Fitting a Helical Minibinder to a Transposase-Like Protein

How can a small helical protein cover a surface that is greasy in one place and charged in the next? The target, a transposase IS4-like domain-containing protein from Bacteroidota, offers methionine and aromatic side chains among lysines, an arginine and acidic groups. A binder must bury the former without stranding the latter. Nothing here is measured in a laboratory: structures are predicted, and each effect is judged from the modelled interface.

Target: MRSGGINNENLNRMNKDELTTNADTEQVAPPDAYTLLPAVLLDDEGYPTEEWLQYIKGYKPDESLPLLTFVKTVLIDGWYMSDWGFKLHKKYKGKHKLELHTGGWSGNEEIIAAIKSNMWLTHFKMRYVMWRTGGHHYFELSVV

Starting binder: NEMSEEEKEERRKELIKIKNEMSEYLKKKVIKLYNSGELTPEIMSVILERYIWFVEFFGKALQ

Structure prediction before any mutation:
Amino acid sequence: MRSGGINNENLNRMNKDELTTNADTEQVAPPDAYTLLPAVLLDDEGYPTEEWLQYIKGYKPDESLPLLTFVKTVLIDGWYMSDWGFKLHKKYKGKHKLELHTGGWSGNEEIIAAIKSNMWLTHFKMRYVMWRTGGHHYFELSVV
Amino acid sequence: NEMSEEEKEERRKELIKIKNEMSEYLKKKVIKLYNSGELTPEIMSVILERYIWFVEFFGKALQ
């Protein structure tokens, strides 16, 4: 069975200012890009599954899912207590800011480690800007 | 503690491969934006900043 909520309807929920030209850098994922996603991102206790961690470690932006689509529709669903600890802000055309707050919880810290192990994220499209005590991690996304 | 010479060479090959893939990614993005008339100075600035940042990383990693 396909994971719920990740399909063309999710992309249609974007507001109008996100329906854009190539220069706006946000692109709709091809329909088959979602077949590579893990069936389960978080277990019953909110811990990341091994499949989710391996997906993050091997994720290559825009090969399967565009970076912003990955962040807005997959990473948020795979982040425990995302309504508190997941904040995404558009800074200007081509750049976003992402805040990931672990709350010191080891499951979310494992996700941070997986992100930092991925060169296509940490050294290319998702620059790790700073860290604050208490598990507060700040990234700059280059969506171009 | 220290990587073997074989492990260092495999790491180097992988880093070079990734660096080349990132360079091709940016080249294709620039061409696409130029052809569509959307390669503004602001967008080019974002691309150049990313290029400089990853080139500096690979320059250190491949020493």
């Amino acid at each position: 069975m396909r994971s719920g909520g990740i399909n063309n309807e999710n992309l249609n929920r974007m507001n109008k200012d996100e329906l854009t030209t190539n220069a706006d850098t946000e692109q709709v994922a091809p329909p088959d890009a979602y077949t590579l996603l893990p069936a389960v991102l978080l277990d019953d206790e909110g811990y990341p599954t091994e499949e989710w961690l391996q997906y993050i470690k091997g994720y290559k932006p825009d090969e399967s899912l565009p970076l912003l689509t990955f962040v807005k529709t997959v990473l948020i669903d795979g982040w425990y207590m995302s309504d508190w600890g997941f904040k995404l802000h558009k800074k200007y055309k081509g750049k976003h800011k992402l805040e990931l707050h672990t709350g010191g919880w080891s499951g979310n810290e494992e996700i941070i480690a997986a992100i930092k192990s991925n060169m296509w994220l940490t050294h290319f499209k998702m620059r790790y800007v700073m860290w604050r005590t208490g598990g507060h991690h700040y990234f700059e996304l280059s969506v171009v | 503690n220290e990587m073997s010479e074989e492990e260092k060479e495999e790491r180097r090959k992988e880093l070079i491969k990734i660096k080349n893939e990132m360079s091709e990614y940016l080249k294709k993005k620039v061409i696409k934006l130029y052809n569509s008339g959307e390669l503004t100075p602001e967008i080019m600035s974002v691309i150049l900043e990313r290029y400089i940042w990853f080139v500096e990383f690979f320059g250190k990693a491949l020493q």

Substituted residues always belong to the two-helix binder. Each design is compared with the template, the best design so far.

What does K27V do to the starting binder, where K27, in helix 1, has no steady target contact?

Result: It is predicted to stabilize the complex and enters the template. V27 makes no steady contact either. Elsewhere, binder E49 gains a salt bridge to target R127, while binder Y25 and R50 each lose a hydrogen bond. Any benefit seems indirect.

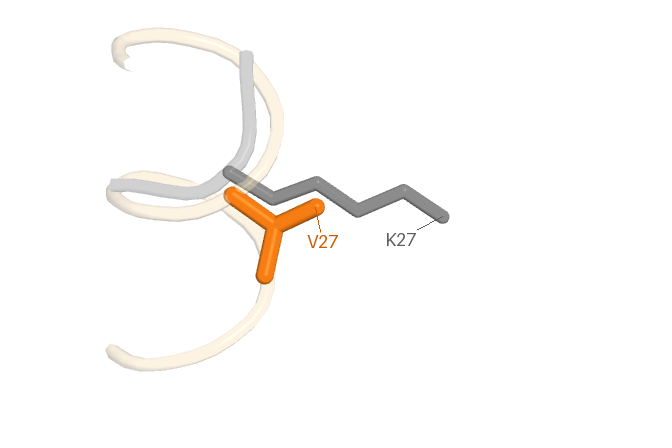
K27V, with no target residue near enough to draw; close-ups show old side chains in gray, new ones in orange and target residues in blue. Each close-up shows one of several predicted models, with close polar atoms joined by dashes; the discussion ignores those that don't recur across predictions.

What follows from E21P, given that E21, in helix 1, forms a salt bridge with target K60 and rests on W120?

Result: A large predicted loss, with no reliable pose. Proline removes the charge and lacks the backbone NH that a helix needs; either could be responsible.

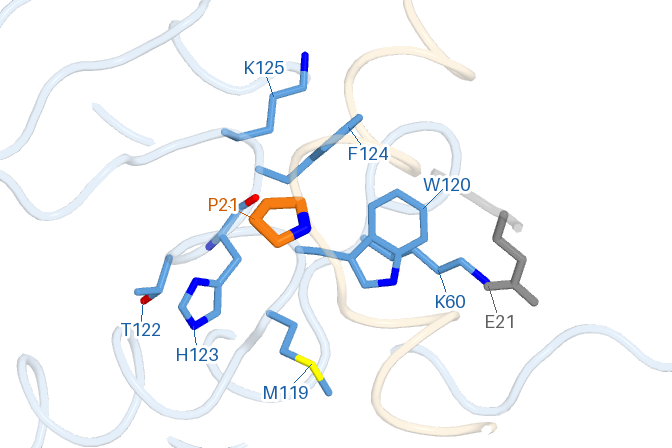
E21P overlaid on the template's pose, near target K60 and W120.

How do Y25L and I43M fare together? Y25 lies against target P61, D62 and F124 and hydrogen-bonds to K125. I43, in helix 2, meets target K93 and V144.

Result: The pair is predicted to destabilize the complex greatly, leaving its geometry uncertain. Leucine lacks tyrosine's flat ring and hydroxyl, a plausible cause, although I43M may contribute.

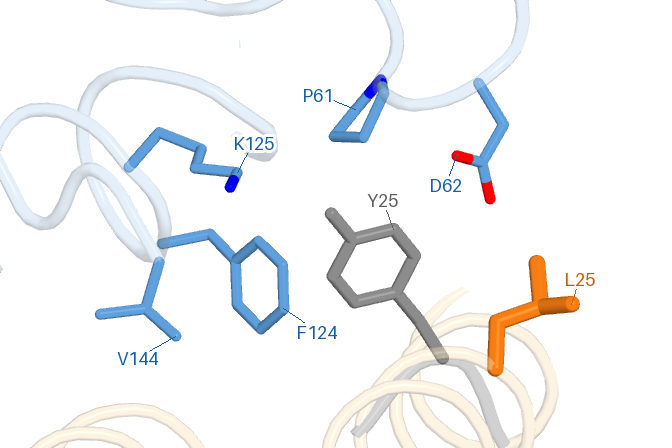
Y25L overlaid on the template's pose, among target P61, D62, F124 and K125.

What about E49L, F57H and F58V, all in helix 2? E49 pairs with target K95 and R127, close to the like-charged E140. F57 covers target M119 and H123, and F58 also touches M119.

Result: The predicted loss is large, and no dependable pose emerges. Salt bridges and hydrophobic cover are likely sacrificed together, so their costs cannot be separated.

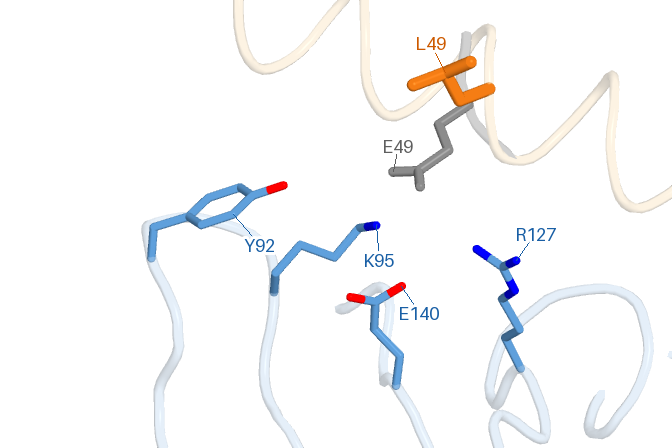
E49L overlaid on the template's pose, near target K95, R127 and E140.

What happens with V46P, where V46 nestles against target Y92, K95, S142 and V144?

Result: It is predicted to destabilize the complex severely, and the binder cannot be placed with confidence. Proline probably distorts helix 2 where it meets the target's strands.

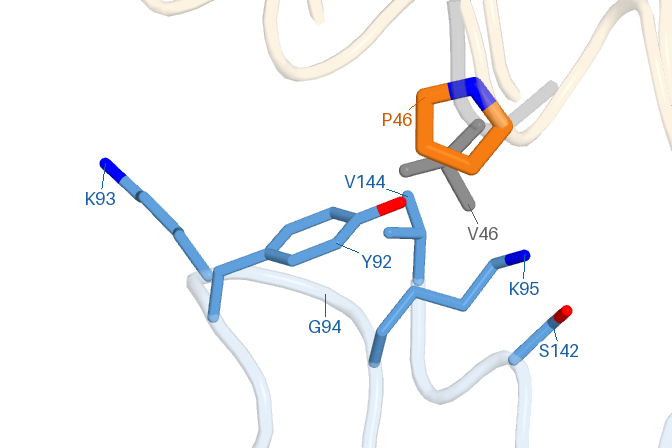
V46P overlaid on the template's pose, beside target Y92, K95, S142 and V144.

What do I18T and R50Q achieve? I18 touches target M119. R50 lies on target F124 and hydrogen-bonds to the backbone of V144, with its positive charge near K125.

Result: A predicted gain, and both join the template. T18 touches target M119 and W120, while Q50 contacts F124 and S142 and hydrogen-bonds to K125. Replacing repulsion with a hydrogen bond is an appealing explanation, but T18 may share the credit.

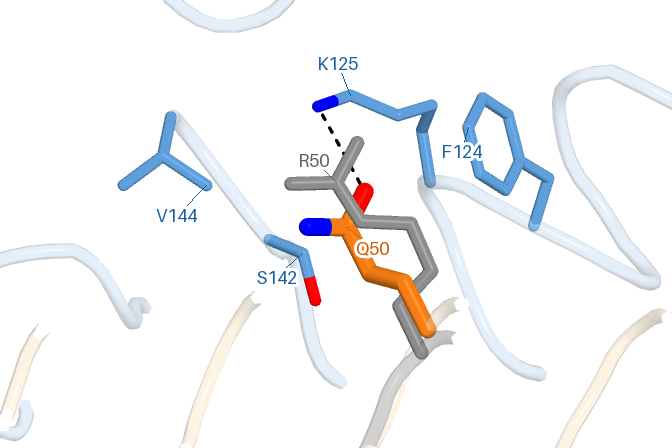
R50Q beside target F124, K125, S142 and V144.

How does the template respond to R11E, I47V and F57H? R11 has no steady contact, I47 grazes target V144, and F57 covers target M119 and H123.

Result: The set brings a large predicted loss. E11 and V47 change no contacts, whereas H57 keeps H123 but loses M119. The smaller, more polar ring may cover methionine poorly.

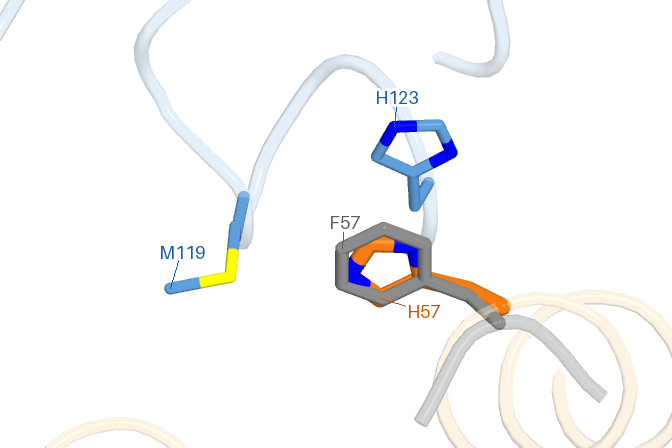
F57H with target M119 and H123.

What is the effect of E14L, at a helix 1 position that only brushes target M119?

Result: It is predicted to destabilize the complex substantially. L14 finds no steady partner. Binder Y25 and Q50 lose hold of target K125, and binder E42 meets target K93. This suggests a shifted pose, though the local contacts do not explain why.

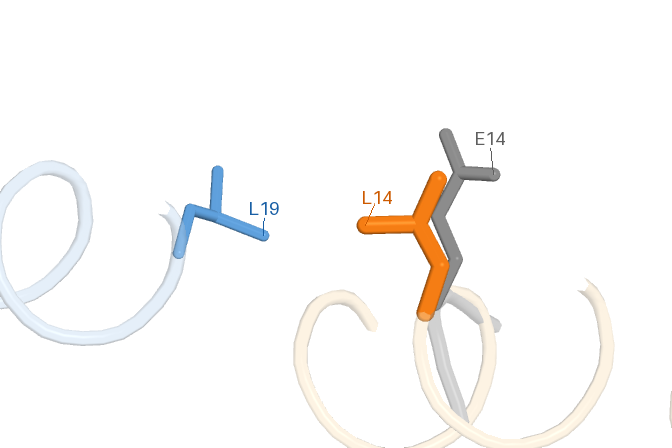
E14L with target L19, the template overlaid on the new pose.

What comes of I43T, E49G and F57L? I43 meets target K93 and V144, E49 pairs with K95 and R127, and F57 covers M119 and H123.

Result: The predicted loss is large. T43 keeps its partners, but G49 has none and L57 loses M119. Binder Q50 also loses its hydrogen bond to target K125. A new salt bridge from binder K28 to target D62 apparently cannot compensate, and glycine may also loosen the helix.

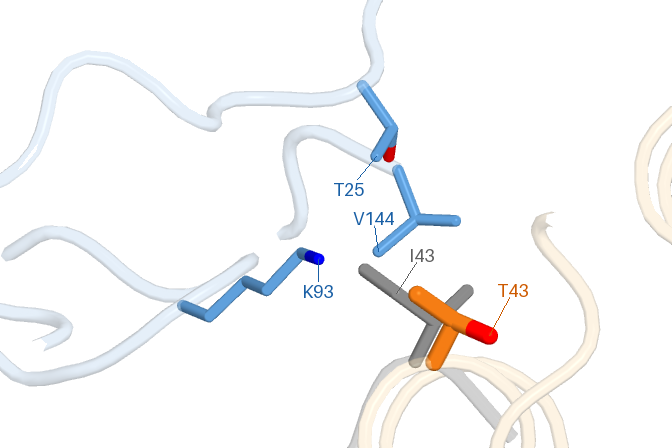
I43T near target T25, K93 and V144, the template overlaid on the new pose.

How does K29R combine with F57H? K29, in helix 1, leans on target V144, and F57 on M119 and H123.

Result: Together they are predicted to destabilize the complex greatly. R29 retains V144 and adds a hydrogen bond to its backbone, but H57 again loses M119. The recurring pattern implicates position 57, although it is never changed alone.

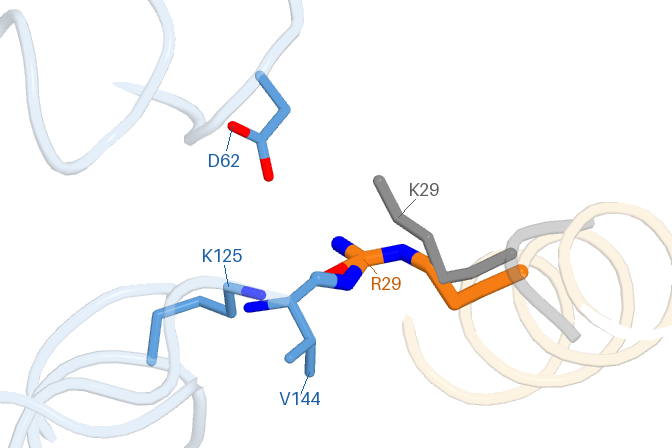
K29R near target D62, K125 and V144.

What do L15K, E49W and W53N do? L15 contacts target M119, E49 pairs with K95 and R127, and W53 rests on H123 and R127.

Result: A large predicted loss, without a trustworthy pose. Charge beside methionine, a bulky ring replacing salt bridges and a shrunken side chain at 53 are all possible causes.

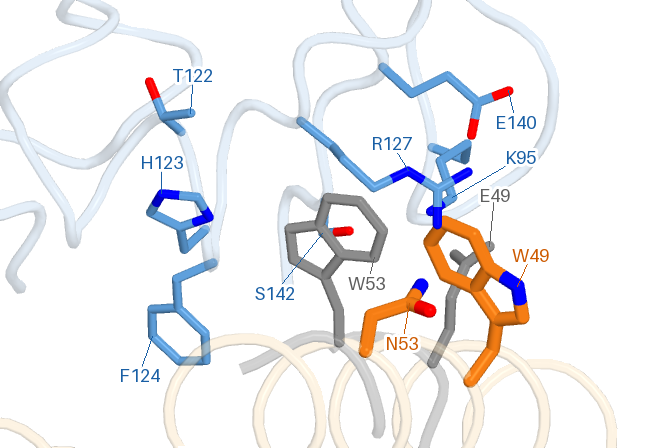
W53N and E49W overlaid on the template's pose, near target K95, H123, R127 and E140.

What about Y25E with Q50Y? Y25 now touches target W120, F124 and K125, while Q50 contacts F124 and S142 and hydrogen-bonds to K125.

Result: The pair is predicted to destabilize the complex sharply, and no convincing placement is found. Glutamate may be a poor replacement for a ring on this aromatic patch, and tyrosine may crowd position 50.

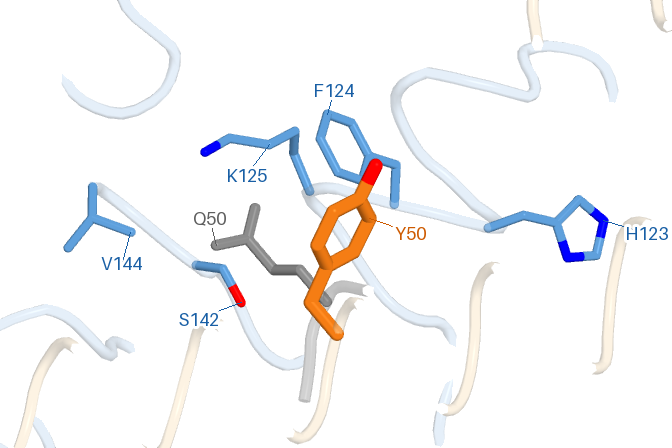
Q50Y overlaid on the template's pose, near target F124, K125 and S142.

How do K29P and W53Y perform, given that K29 touches target V144 and W53 touches H123 and R127?

Result: A clear predicted loss. P29 only skims target Q27 and V144, and Y53 keeps R127 but loses H123. Proline could disturb helix 1, though the smaller ring may matter too.

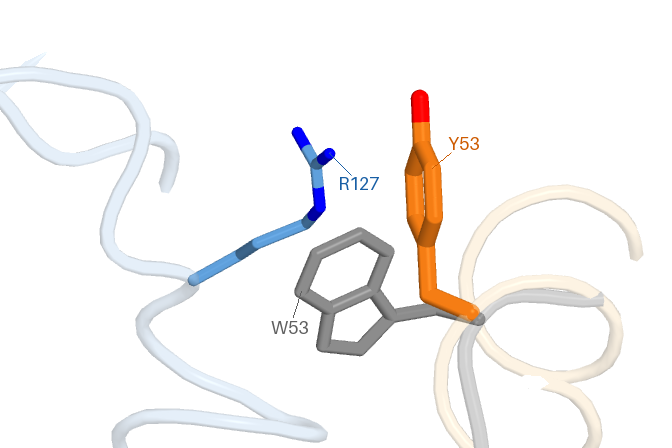
W53Y with target R127, the template overlaid on the new pose.

What follows from S23E, F54M and V55S? F54 lies against target F124, while S23 and V55 have no steady contacts.

Result: They are predicted to stabilize the complex, and all enter the template. M54 keeps F124, and E23 and S55 remain unengaged. Binder Y25 regains target P61 and D62 but packs less against K125. Flexible methionine might let the helices settle differently, but the contacts identify no single cause.

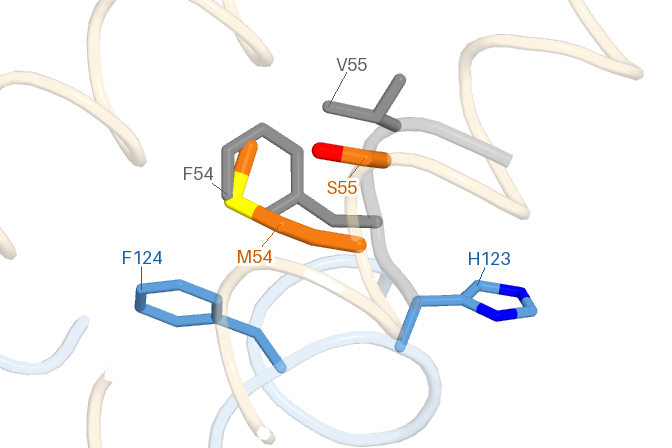
F54M and V55S with target H123 and F124.

What does W53L do, now that W53 rests only on target R127?

Result: The predicted stability is essentially unchanged, and the template keeps W53. L53 still meets R127, although binder V46 loses target S142. An aliphatic side chain seems sufficient here.

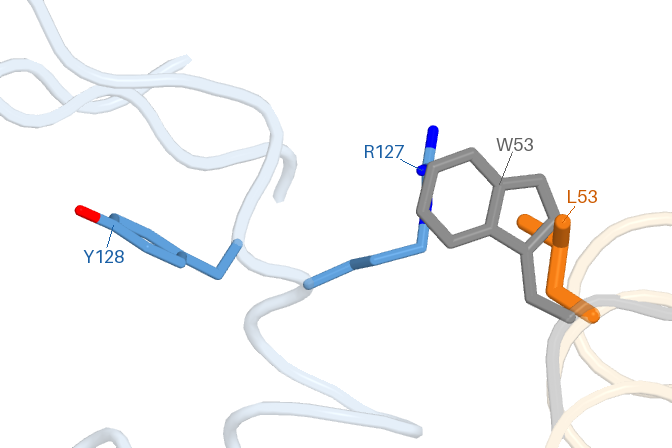
W53L beside target R127 and Y128.

What about N20G and Y34K, at helix 1 positions with no steady target contact?

Result: The prediction is about the same, so neither is kept. G20 and K34 also stay clear of the target, which probably explains the tolerance.

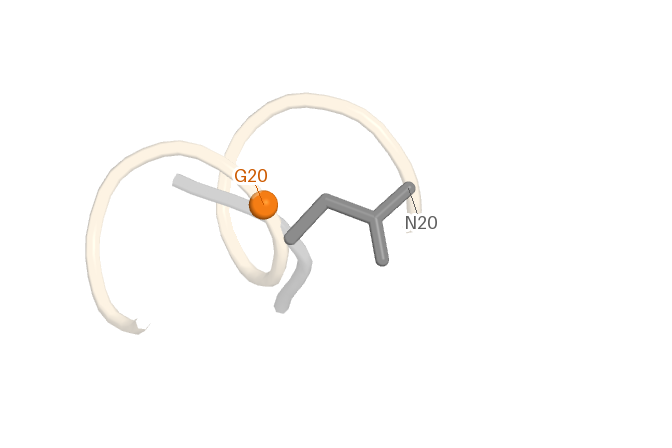
N20G, with no target residue near enough to draw.

The best design overall carries I18T, S23E, K27V, R50Q, F54M and V55S. It is predicted to form a far better complex than the starting binder, with a confidently modelled interface.

Final binder: NEMSEEEKEERRKELIKTKNEMEEYLVKKVIKLYNSGELTPEIMSVILEQYIWMSEFFGKALQ

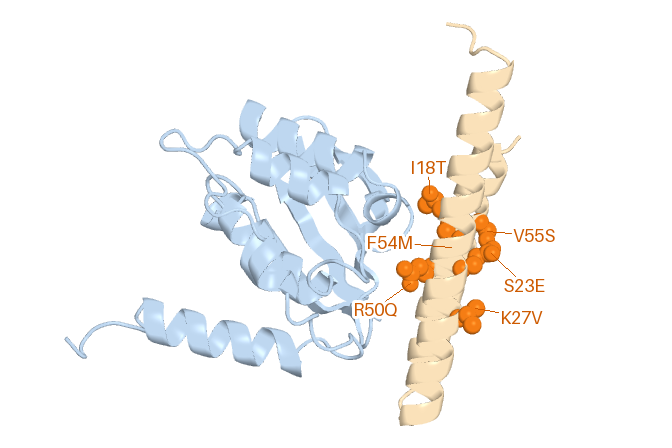
The final complex, with the target pale blue, the binder pale orange and side chains that differ from the start as orange spheres.

What, then, does this target want? The predictions favor hydrophobic cover over its M119, W120 and F124, supplied by binder L15, M22, L26, M54, F57 and F58. Binder Y25 suits the border of this patch, packing on F124 and hydrogen-bonding to K125. Aliphatic I43, V46 and I47 gather around target V144, and position 53 accepts tryptophan or leucine against R127.

Around the rim, the predictions favor glutamates at binder 21 and 49, facing target K60 and K95, and neutral glutamine at 50 near K125. They disfavor proline in the contacting helices, leucine at 14, and designs that replace Y25, E49 or F57, although the evidence for those three comes only from combined substitutions.